Designing a minibinder against 2-hydroxychromene-2-carboxylate isomerase

A surface made of small nonpolar side chains, bordered by arginines and glutamates, poses a twofold problem: a binder must cover the greasy part closely while leaving nearby charges with partners or water. Such is this largely helical site on 2-hydroxychromene-2-carboxylate isomerase from a Deltaproteobacteria bacterium. All structures and binding effects here come from computation, not experiment.

Target sequence: MAPVNEPVAFFFSPGSRYSYLAASQIPALEAETGCRVDWRPVDGHTLRTLRGRDPFLGPPVSGQYDWTYRRADAEVWAEYYGIPFREPPDHDLDFRLLVRAAVAAKRLGAAARYGARLCAAVYASQAWPVDEAVCVRLADEVGLPRMDFSAMLSDAGTEREMDAAAREAHARGAFGVPTFFVRDRMFWGNDRLVLVRHYLHLAARP

Starting 67-residue binder: MSASPLLAFFASGDRTPEEREAAFRIVERAARRAEREGDEELAEVYRTFLALWREGRERARRSSSSS

The two are predicted to dock like this:
């Protein structure tokens, strides 16, 4: 009569505002349901291109591609969650570096604690520009030796794991971040956490 | 069940302010347990977001007092 015995997969990108929002709710989700969340950094751009489409061809087909809407929406969610949020300047954010840093930390056994700190550095701490030096400092702050992290950050295996993570997410049906999987069920977006929680409670019932 | 077990807004687990407070108290206890048990990964994640949540509450309090 155990609850969900498979970890909940959480595909995220540290440069994604909605990944930050979703990540902020994971502690409550785990504490409330007893689930384990497996933090899986993935490059959102790579994941989108694996669908064989360019979502930026032509005019936006819906308001979800409207940057003004997305910024305002994220601010409302952060207010609702009770956490800080500030949109970084676009030109100060190296999305691929951020994912590479999170994957390097994952390879050193620190996916969750580093991922959490990196998301917060981008969207809460205003640690802009979030460059390689900031990424290394954050690794040190969560107990990863600087030399080990720097070596892992530049390691070819880190790049290969980034690509493999995107392929895995895509093969499971993901098309963006954040995406949660409860067993075979896919939930895209922080706004689906209410359903993730609901389904986890159902699985925990005797 | 052919469709998702998802129910629209009506099956919602939306949290009231009181429920959010209670959830973070549970997280506080869980963080302390992780520390005692030596689960550094879990403890660090929980402390990170507890600190952000406390900061967000403090900012909201300051904003309401400025009127």
């Amino acid at each position: 009569m155990a609850p969900v015995n498979e970890p909940v997969a959480f595909f995220f990108s540290p440069g994604s505002r909605y990944s930050y929002l979703a990540a902020s709710q994971i502690p409550a989700l785990e504490a409330e349901t007893g689930c384990r969340v497996d933090w899986r950094p993935v490059d959102g751009h790579t994941l989108r291109t694996l669908r064989g489409r360019d979502p930026f061809l032509g005019p936006p087909v819906s308001g979800q591609y409207d940057w003004t809407y997305r910024r305002a929406d994220a601010e409302v969610w952060a207010e609702y969650y009770g956490i800080p949020f500030r949109e970084p300047p676009d030109h100060d954010l190296d999305f691929r570096l951020l994912v590479r840093a999170a994957v390097a930390a994952k390879r050193l056994g620190a996916a969750a604690r580093y991922g959490a700190r990196l998301c917060a550095a981008v969207y809460a701490s205003q640690a802009w520009p979030v460059d390689e030096a900031v990424c290394v400092r954050l690794a040190d702050e969560v107990g990863l030796p600087r030399m080990d992290f720097s070596a892992m950050l530049s390691d070819a295996g880190t790049e290969r794991e980034m690509d493999a993570a995107a392929r895995e997410a895509h093969a499971r049906g993901a098309f963006g971040v954040p995406t949660f999987f409860v067993r075979d069920r896919m939930f895209w977006g922080n706004d689906r956490l209410v359903l993730v929680r609901h389904y986890l409670h159902l699985a925990a019932r005797p | 069940m052919s469709a998702s077990p998802l129910l629209a807004f009506f099956a919602s687990g939306d949290r009231t302010p009181e429920e959010r407070e209670a959830a973070f108290r549970i997280v506080e206890r869980a963080a302390r347990r992780a520390e005692r048990e030596g689960d550094e990964e879990l403890a660090e994640v929980y402390r990170t977001f507890l600190a952000l949540w406390r900061e967000g509450r403090e900012r909201a309090r300051r904003s309401s007092s400025s009127s």

The binder meets the target mainly through its third helix, with help from the second. Each round mutates the running best binder, initially this one, and is judged against it.

In round 1, the Ala11Leu and Glu41Trp changes are predicted to hurt binding badly. Ala11, in the first helix, has no stable contact. Glu41, in the third, forms a salt bridge with target Arg113 and hydrogen bonds to the backbone of target Ala112 and Arg113. Tryptophan cannot reproduce that charge pairing, a plausible cause, but the double mutant has no reliable placement to inspect.

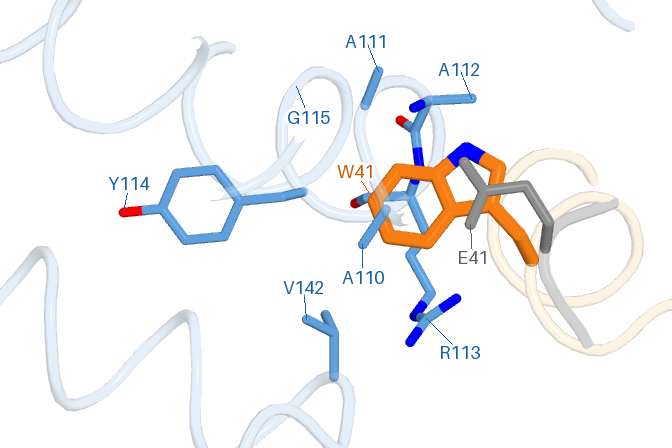
Glu41Trp overlaid on the earlier pose near target Ala112 and Arg113, with the old side chain gray, the new one orange and target residues blue. Throughout, dashed lines are the polar contacts of just the one model drawn; the text goes by what most predictions agree on, which may be fewer bonds.

In round 2, Met1Leu leaves the modelled interaction undisturbed. Neither residue at the binder's tip holds onto the target. A salt bridge appears between binder Asp39 and target Arg36 without evident benefit, and the mutation is dropped.

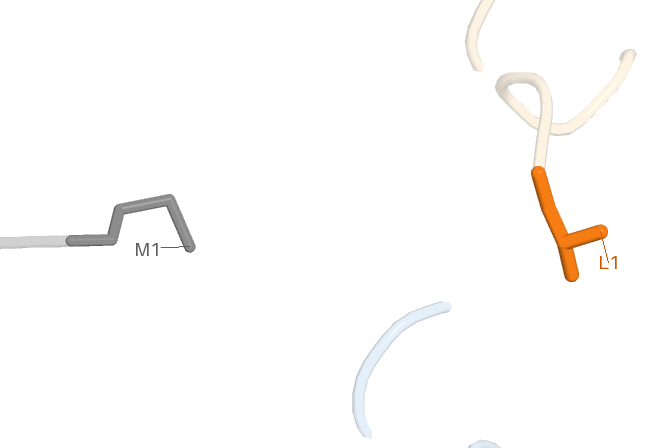
Met1Leu, with no target residue close enough to draw.

In round 3, the predicted effect of Gly13Val on binding is neutral. This loop position, previously without steady contacts, now packs against target Val194 and hydrogen bonds through its backbone to target Tyr80. The binder also shifts, and the added contacts bring no net gain.

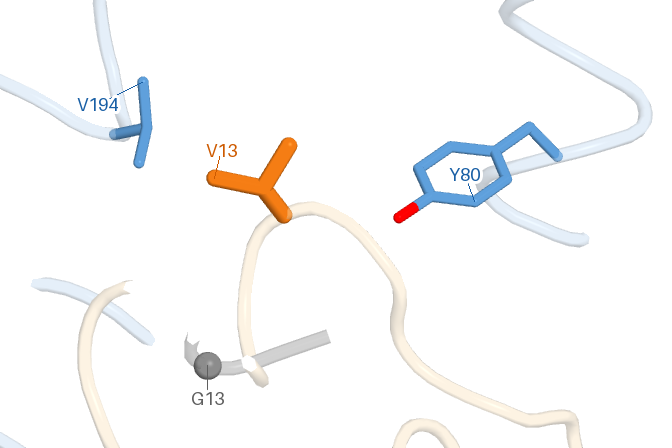
Gly13Val near target Tyr80 and Val194.

Round 4 pairs Arg20Lys with Glu41Leu, and predicted binding goes down sharply. Binder Arg20, in the second helix, had donated a hydrogen bond to target Tyr80's backbone. Lysine keeps the charge with less reach, while leucine removes the carboxylate facing target Arg113. No dependable pose emerges, and either mutation could contribute.

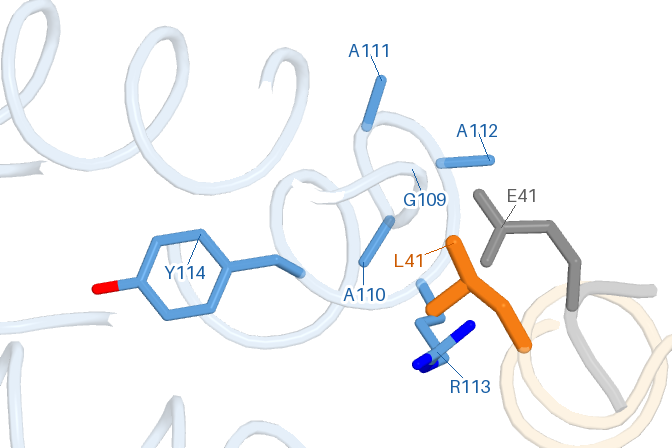
Glu41Leu overlaid on the earlier pose, near target Ala112 and Arg113.

In round 5, the Arg15Val and Glu41Leu variant's engagement with the target likely fades severely. Again the binder cannot be placed with confidence. Its loop residue Arg15 had only grazed target Gln25 and Tyr80, so suspicion falls on losing Glu41, the feature shared by every collapse so far.

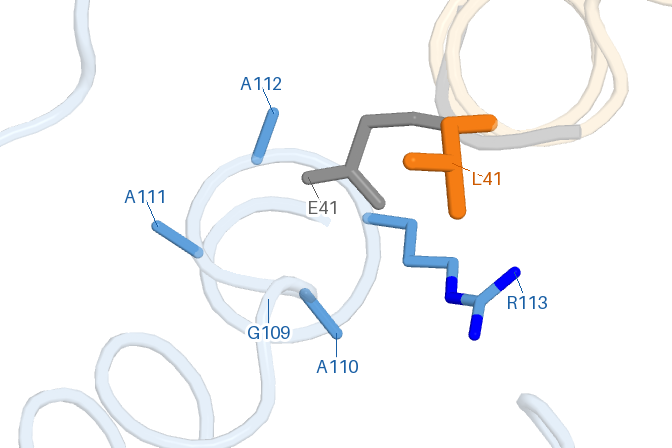
Glu41Leu beside target Ala110, Ala112 and Arg113.

In round 6, the Pro5Glu and Arg15Ala mutant honestly looks like a wash in the prediction. Position 5, in the first helix, stays out of the interface, and Ala15 still brushes target Tyr80. The arginine seems dispensable here, which adds to the case against Glu41Leu in the previous round.

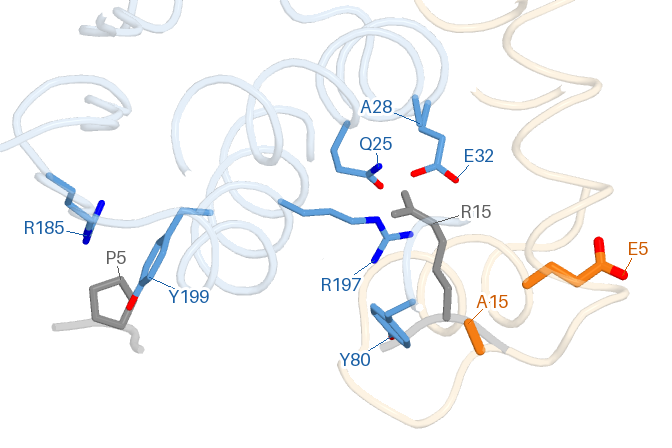
Arg15Ala and Pro5Glu, with target residues including Gln25, Glu32, Tyr80 and Arg197.

In round 7, the Pro5Ser change is expected to be neutral for binding. Serine, like proline, finds no lasting partner. Binder Asp14 settles against target Tyr80, but the starting design remains the running best.

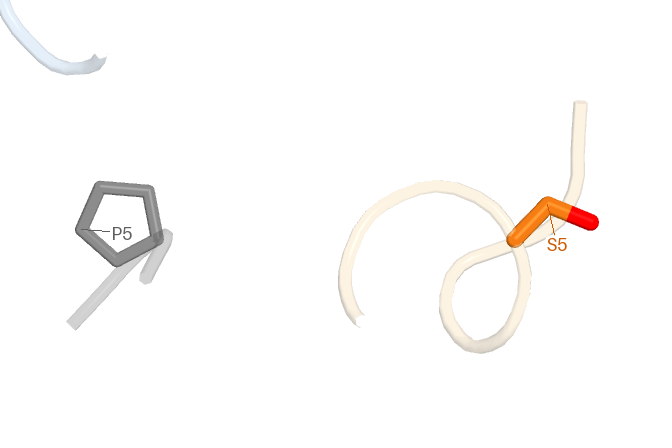
Pro5Ser, with no target residue within drawing range.

In round 8, Leu42Thr reinforces the predicted interaction. Leu42, in the third helix, only skims target Glu30, and threonine has no steady contact at all. A smaller, polar side chain may sit more comfortably near that acid, though the contacts do not explain the gain. This variant becomes the running best.

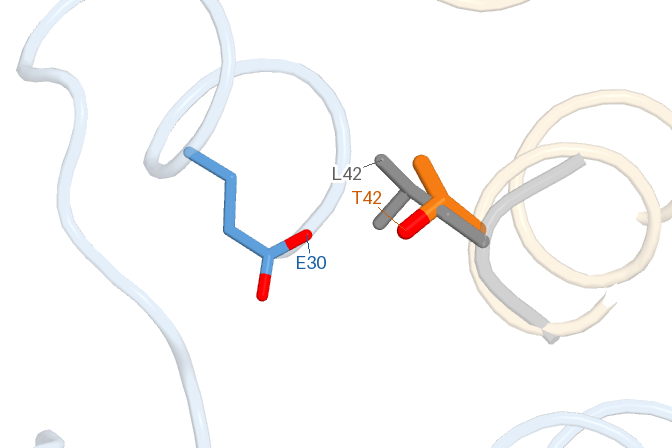
Leu42Thr near target Glu30.

In round 9, the computed effect of Glu41Tyr on binding is negative. Tyrosine loses the salt bridge and backbone hydrogen bond to target Arg113 and gains no stable replacement. The binder shifts, separating its Glu44 from target Arg117 and its Val45 from target Ala116. New packing by binder Phe10 and Arg15 does not compensate. This single mutation gives the most direct evidence that the glutamate anchors the helix, probably because it suits both a positive side chain and backbone amides.

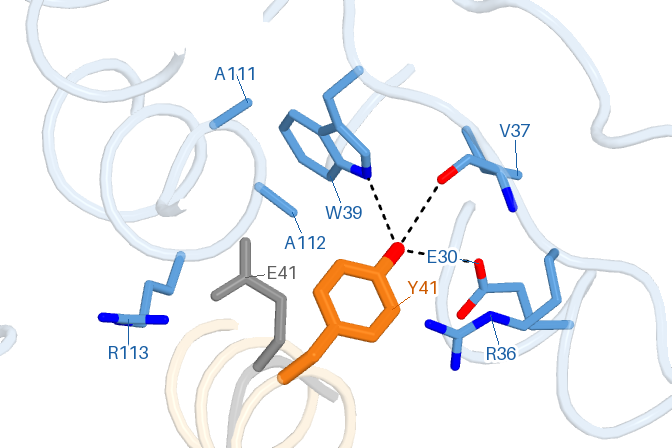
Glu41Tyr with target residues including Ala111, Ala112 and Arg113.

Round 10 combines Val45Ala and Tyr46Phe in the third helix, and predicted binding goes down. Valine touches target Ala112, Arg113 and Ala116, whereas alanine reaches only Ala112. Phenylalanine keeps tyrosine's packing on target Pro27 and Glu30 but lacks the hydroxyl that hydrogen bonds to Glu30. Either loss could matter.

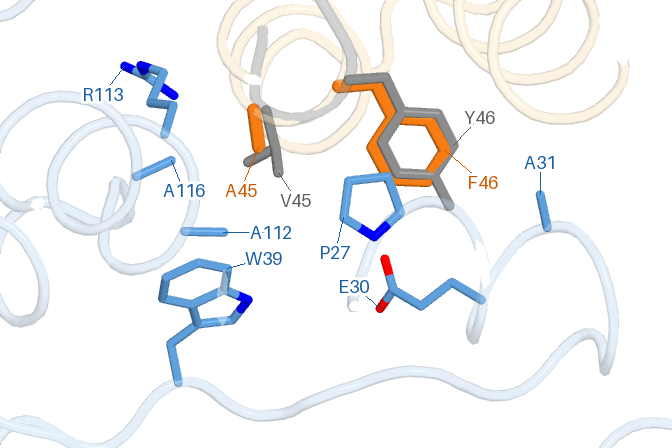
Val45Ala and Tyr46Phe with target Pro27, Glu30, Ala112, Arg113 and Ala116.

In round 11, the Phe9Ser and Asp14Val variant's engagement with the target likely intensifies. Position 9, in the first helix, has no steady contact before or after. In the loop, Val14 packs against target Tyr80, which aspartate hardly touched. Binder Arg20 also packs on Tyr80 and hydrogen bonds to its backbone, while Glu41 loses touch with target Ala110. A nonpolar side chain plausibly suits the aromatic ring better than a charge does, but neither mutation is tested alone. Both join Thr42 in the running best.

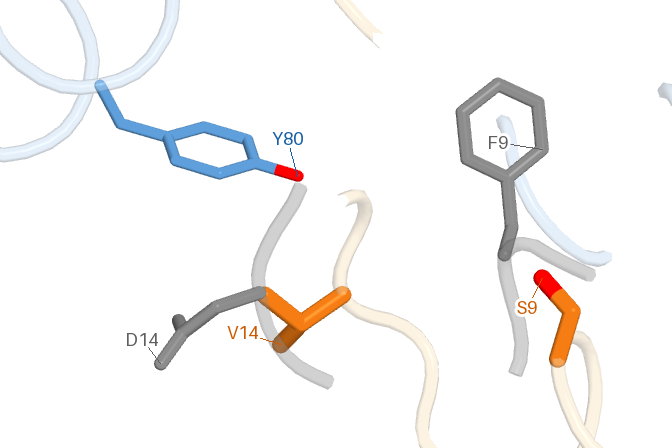
Asp14Val and Phe9Ser, with target Tyr80.

In round 12, the modelled Leu52Tyr mutant looks like a step backward. Leucine, in the third helix, nestles against target Tyr20, Pro84 and Ala124. Tyrosine trades Tyr20 for target Ala120, and binder Glu55 comes off Pro84. Although binder Phe49 picks up Tyr20, the larger, polar-tipped ring seems to fit this patch less well.

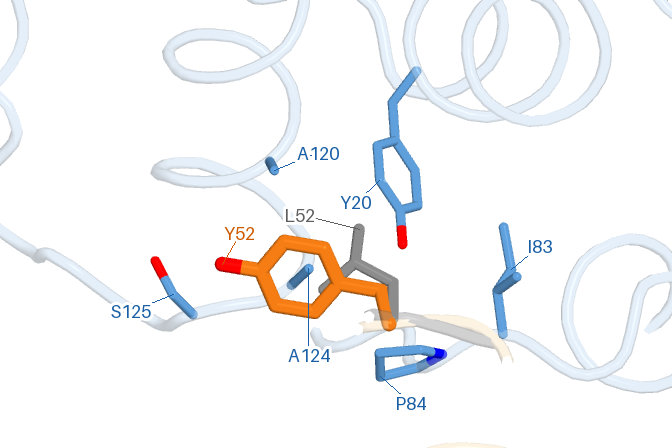
Leu52Tyr among target Tyr20, Pro84, Ala120 and Ala124.

In round 13, the Ala11Val change is predicted to be neutral for binding. Neither side chain engages the target. Tolerance of a larger residue here suggests, without proving, that Glu41Trp did the damage in round 1.

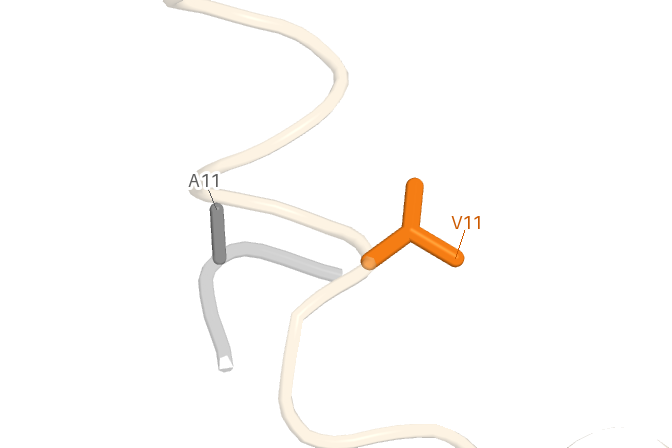
Ala11Val, with no target residue near enough to show.

In round 14, Phe49Asn together with Leu52Ala greatly undermines the computed interaction. Binder Phe49 spans target Ala23, Ser24, Pro27, Trp39 and Ala116. Asparagine retains only the Pro27 packing and adds a hydrogen bond to Ser24's backbone, while Ala52 reaches only target Pro84. The new polar bond apparently cannot repay so much lost hydrophobic burial, though each mutation's share is unknown.

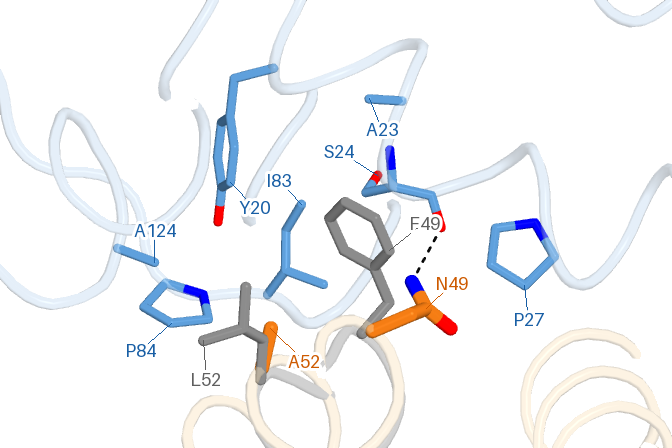
Phe49Asn and Leu52Ala with target Tyr20, Ala23, Ser24, Pro27, Pro84 and Ala124.

In round 15, the expected effect of Ser4Pro on binding is neutral. This position in the opening loop stays clear of the target. Binder Trp53 gains contact with target Ile83, but the running best stands.

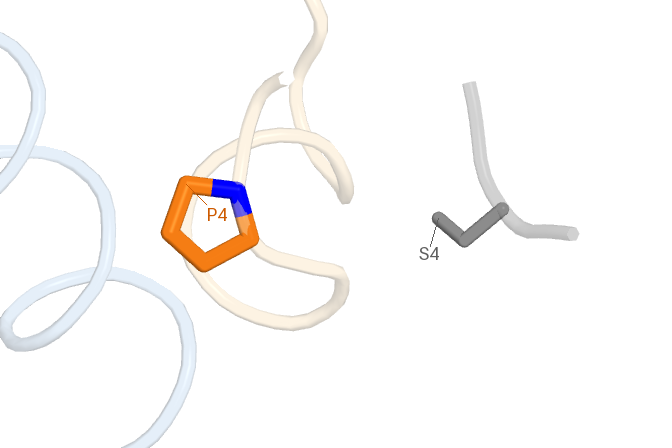
Ser4Pro, with no target residue close enough to appear.

Round 16 introduces Ser12Asp, and predicted binding stays put. The new charge in the first helix has no target partner, and binder Glu41 regains contact with target Ala110 to no clear effect. The mutation is not kept.

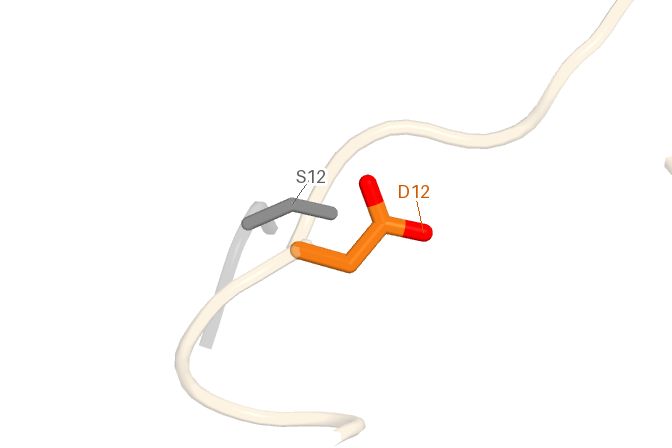
Ser12Asp, with no target residue in range.

In round 17, the Ser12Asp and Thr48Ile variant's engagement likely remains steady. Asp12 again has no partner. In the third helix, isoleucine rests on target Ala116 and Arg117 just as threonine does, suggesting that either branched side chain serves.

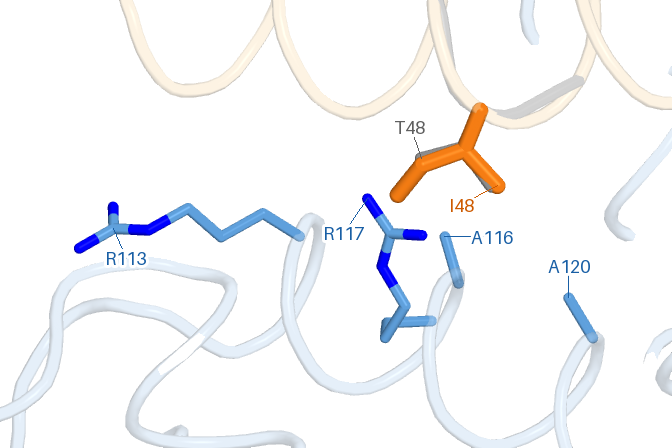
Thr48Ile near target Ala116 and Arg117.

In round 18, the Val27Leu mutant looks like a setback in the prediction. Binder Val27, in the second helix, sits on target Pro27 and Ala28, whereas leucine keeps only Pro27. The binder shifts, and its Arg15 loses a salt bridge to target Glu32 and a backbone hydrogen bond to target Tyr80, although it also escapes the like charge of target Arg197. New contacts from binder Leu6, Glu41 and Val45 do not make up the difference. Leucine may be too long for this close approach.

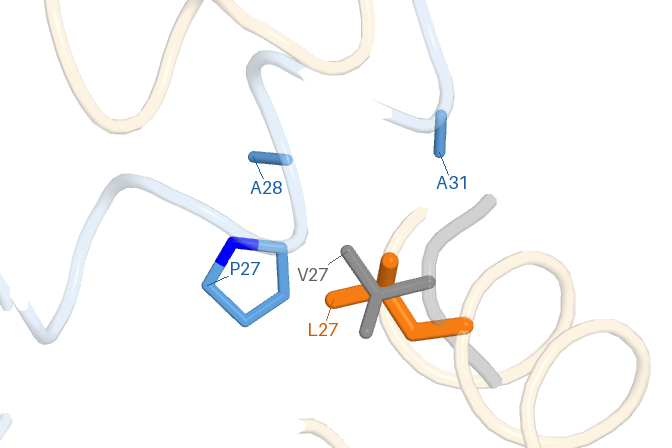
Val27Leu near target Pro27, Ala28 and Ala31.

The best design overall comes from round 11 and carries Phe9Ser, Asp14Val and Leu42Thr. It is predicted to bind better than the starting design, with a confidently modelled interface.

Final binder: MSASPLLASFASGVRTPEEREAAFRIVERAARRAEREGDEETAEVYRTFLALWREGRERARRSSSSS

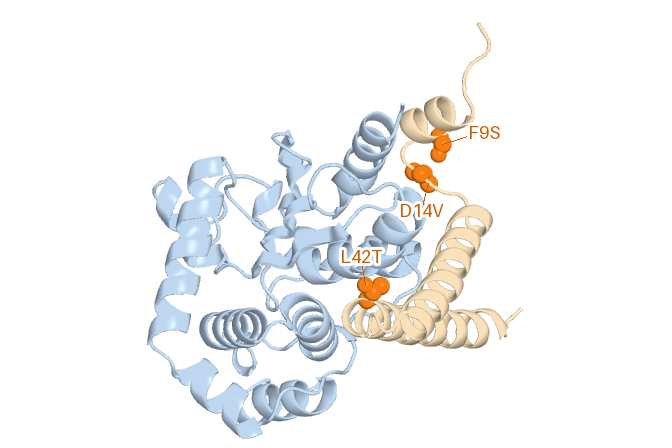
The final complex, with the target pale blue, the binder pale orange and the side chains that differ from the start as orange spheres.

The predictions favor a hydrophobic center held between polar contacts. On the binder, that means an aromatic Phe49 over the patch around target Pro27 and Trp39, a medium aliphatic Leu52 by target Tyr20 and Pro84, and a compact Val27 against target Pro27 and Ala28. Glu41 is the best-supported polar anchor, pairing with target Arg113, while Glu44 pairs with target Arg117. Binder Val45 and Tyr46, with its hydroxyl toward target Glu30, are best kept, on evidence from changing them together.

At the edges, the predictions favor a small polar residue at binder position 42 and, more tentatively, Val14 against target Tyr80 alongside Ser9. Position 48 accepts threonine or isoleucine, and most changes near the binder's N-terminus matter little. They disfavor replacing Glu41 with an uncharged, bulky residue, enlarging positions 27 or 52, and stripping nonpolar bulk from 49 and 52 together.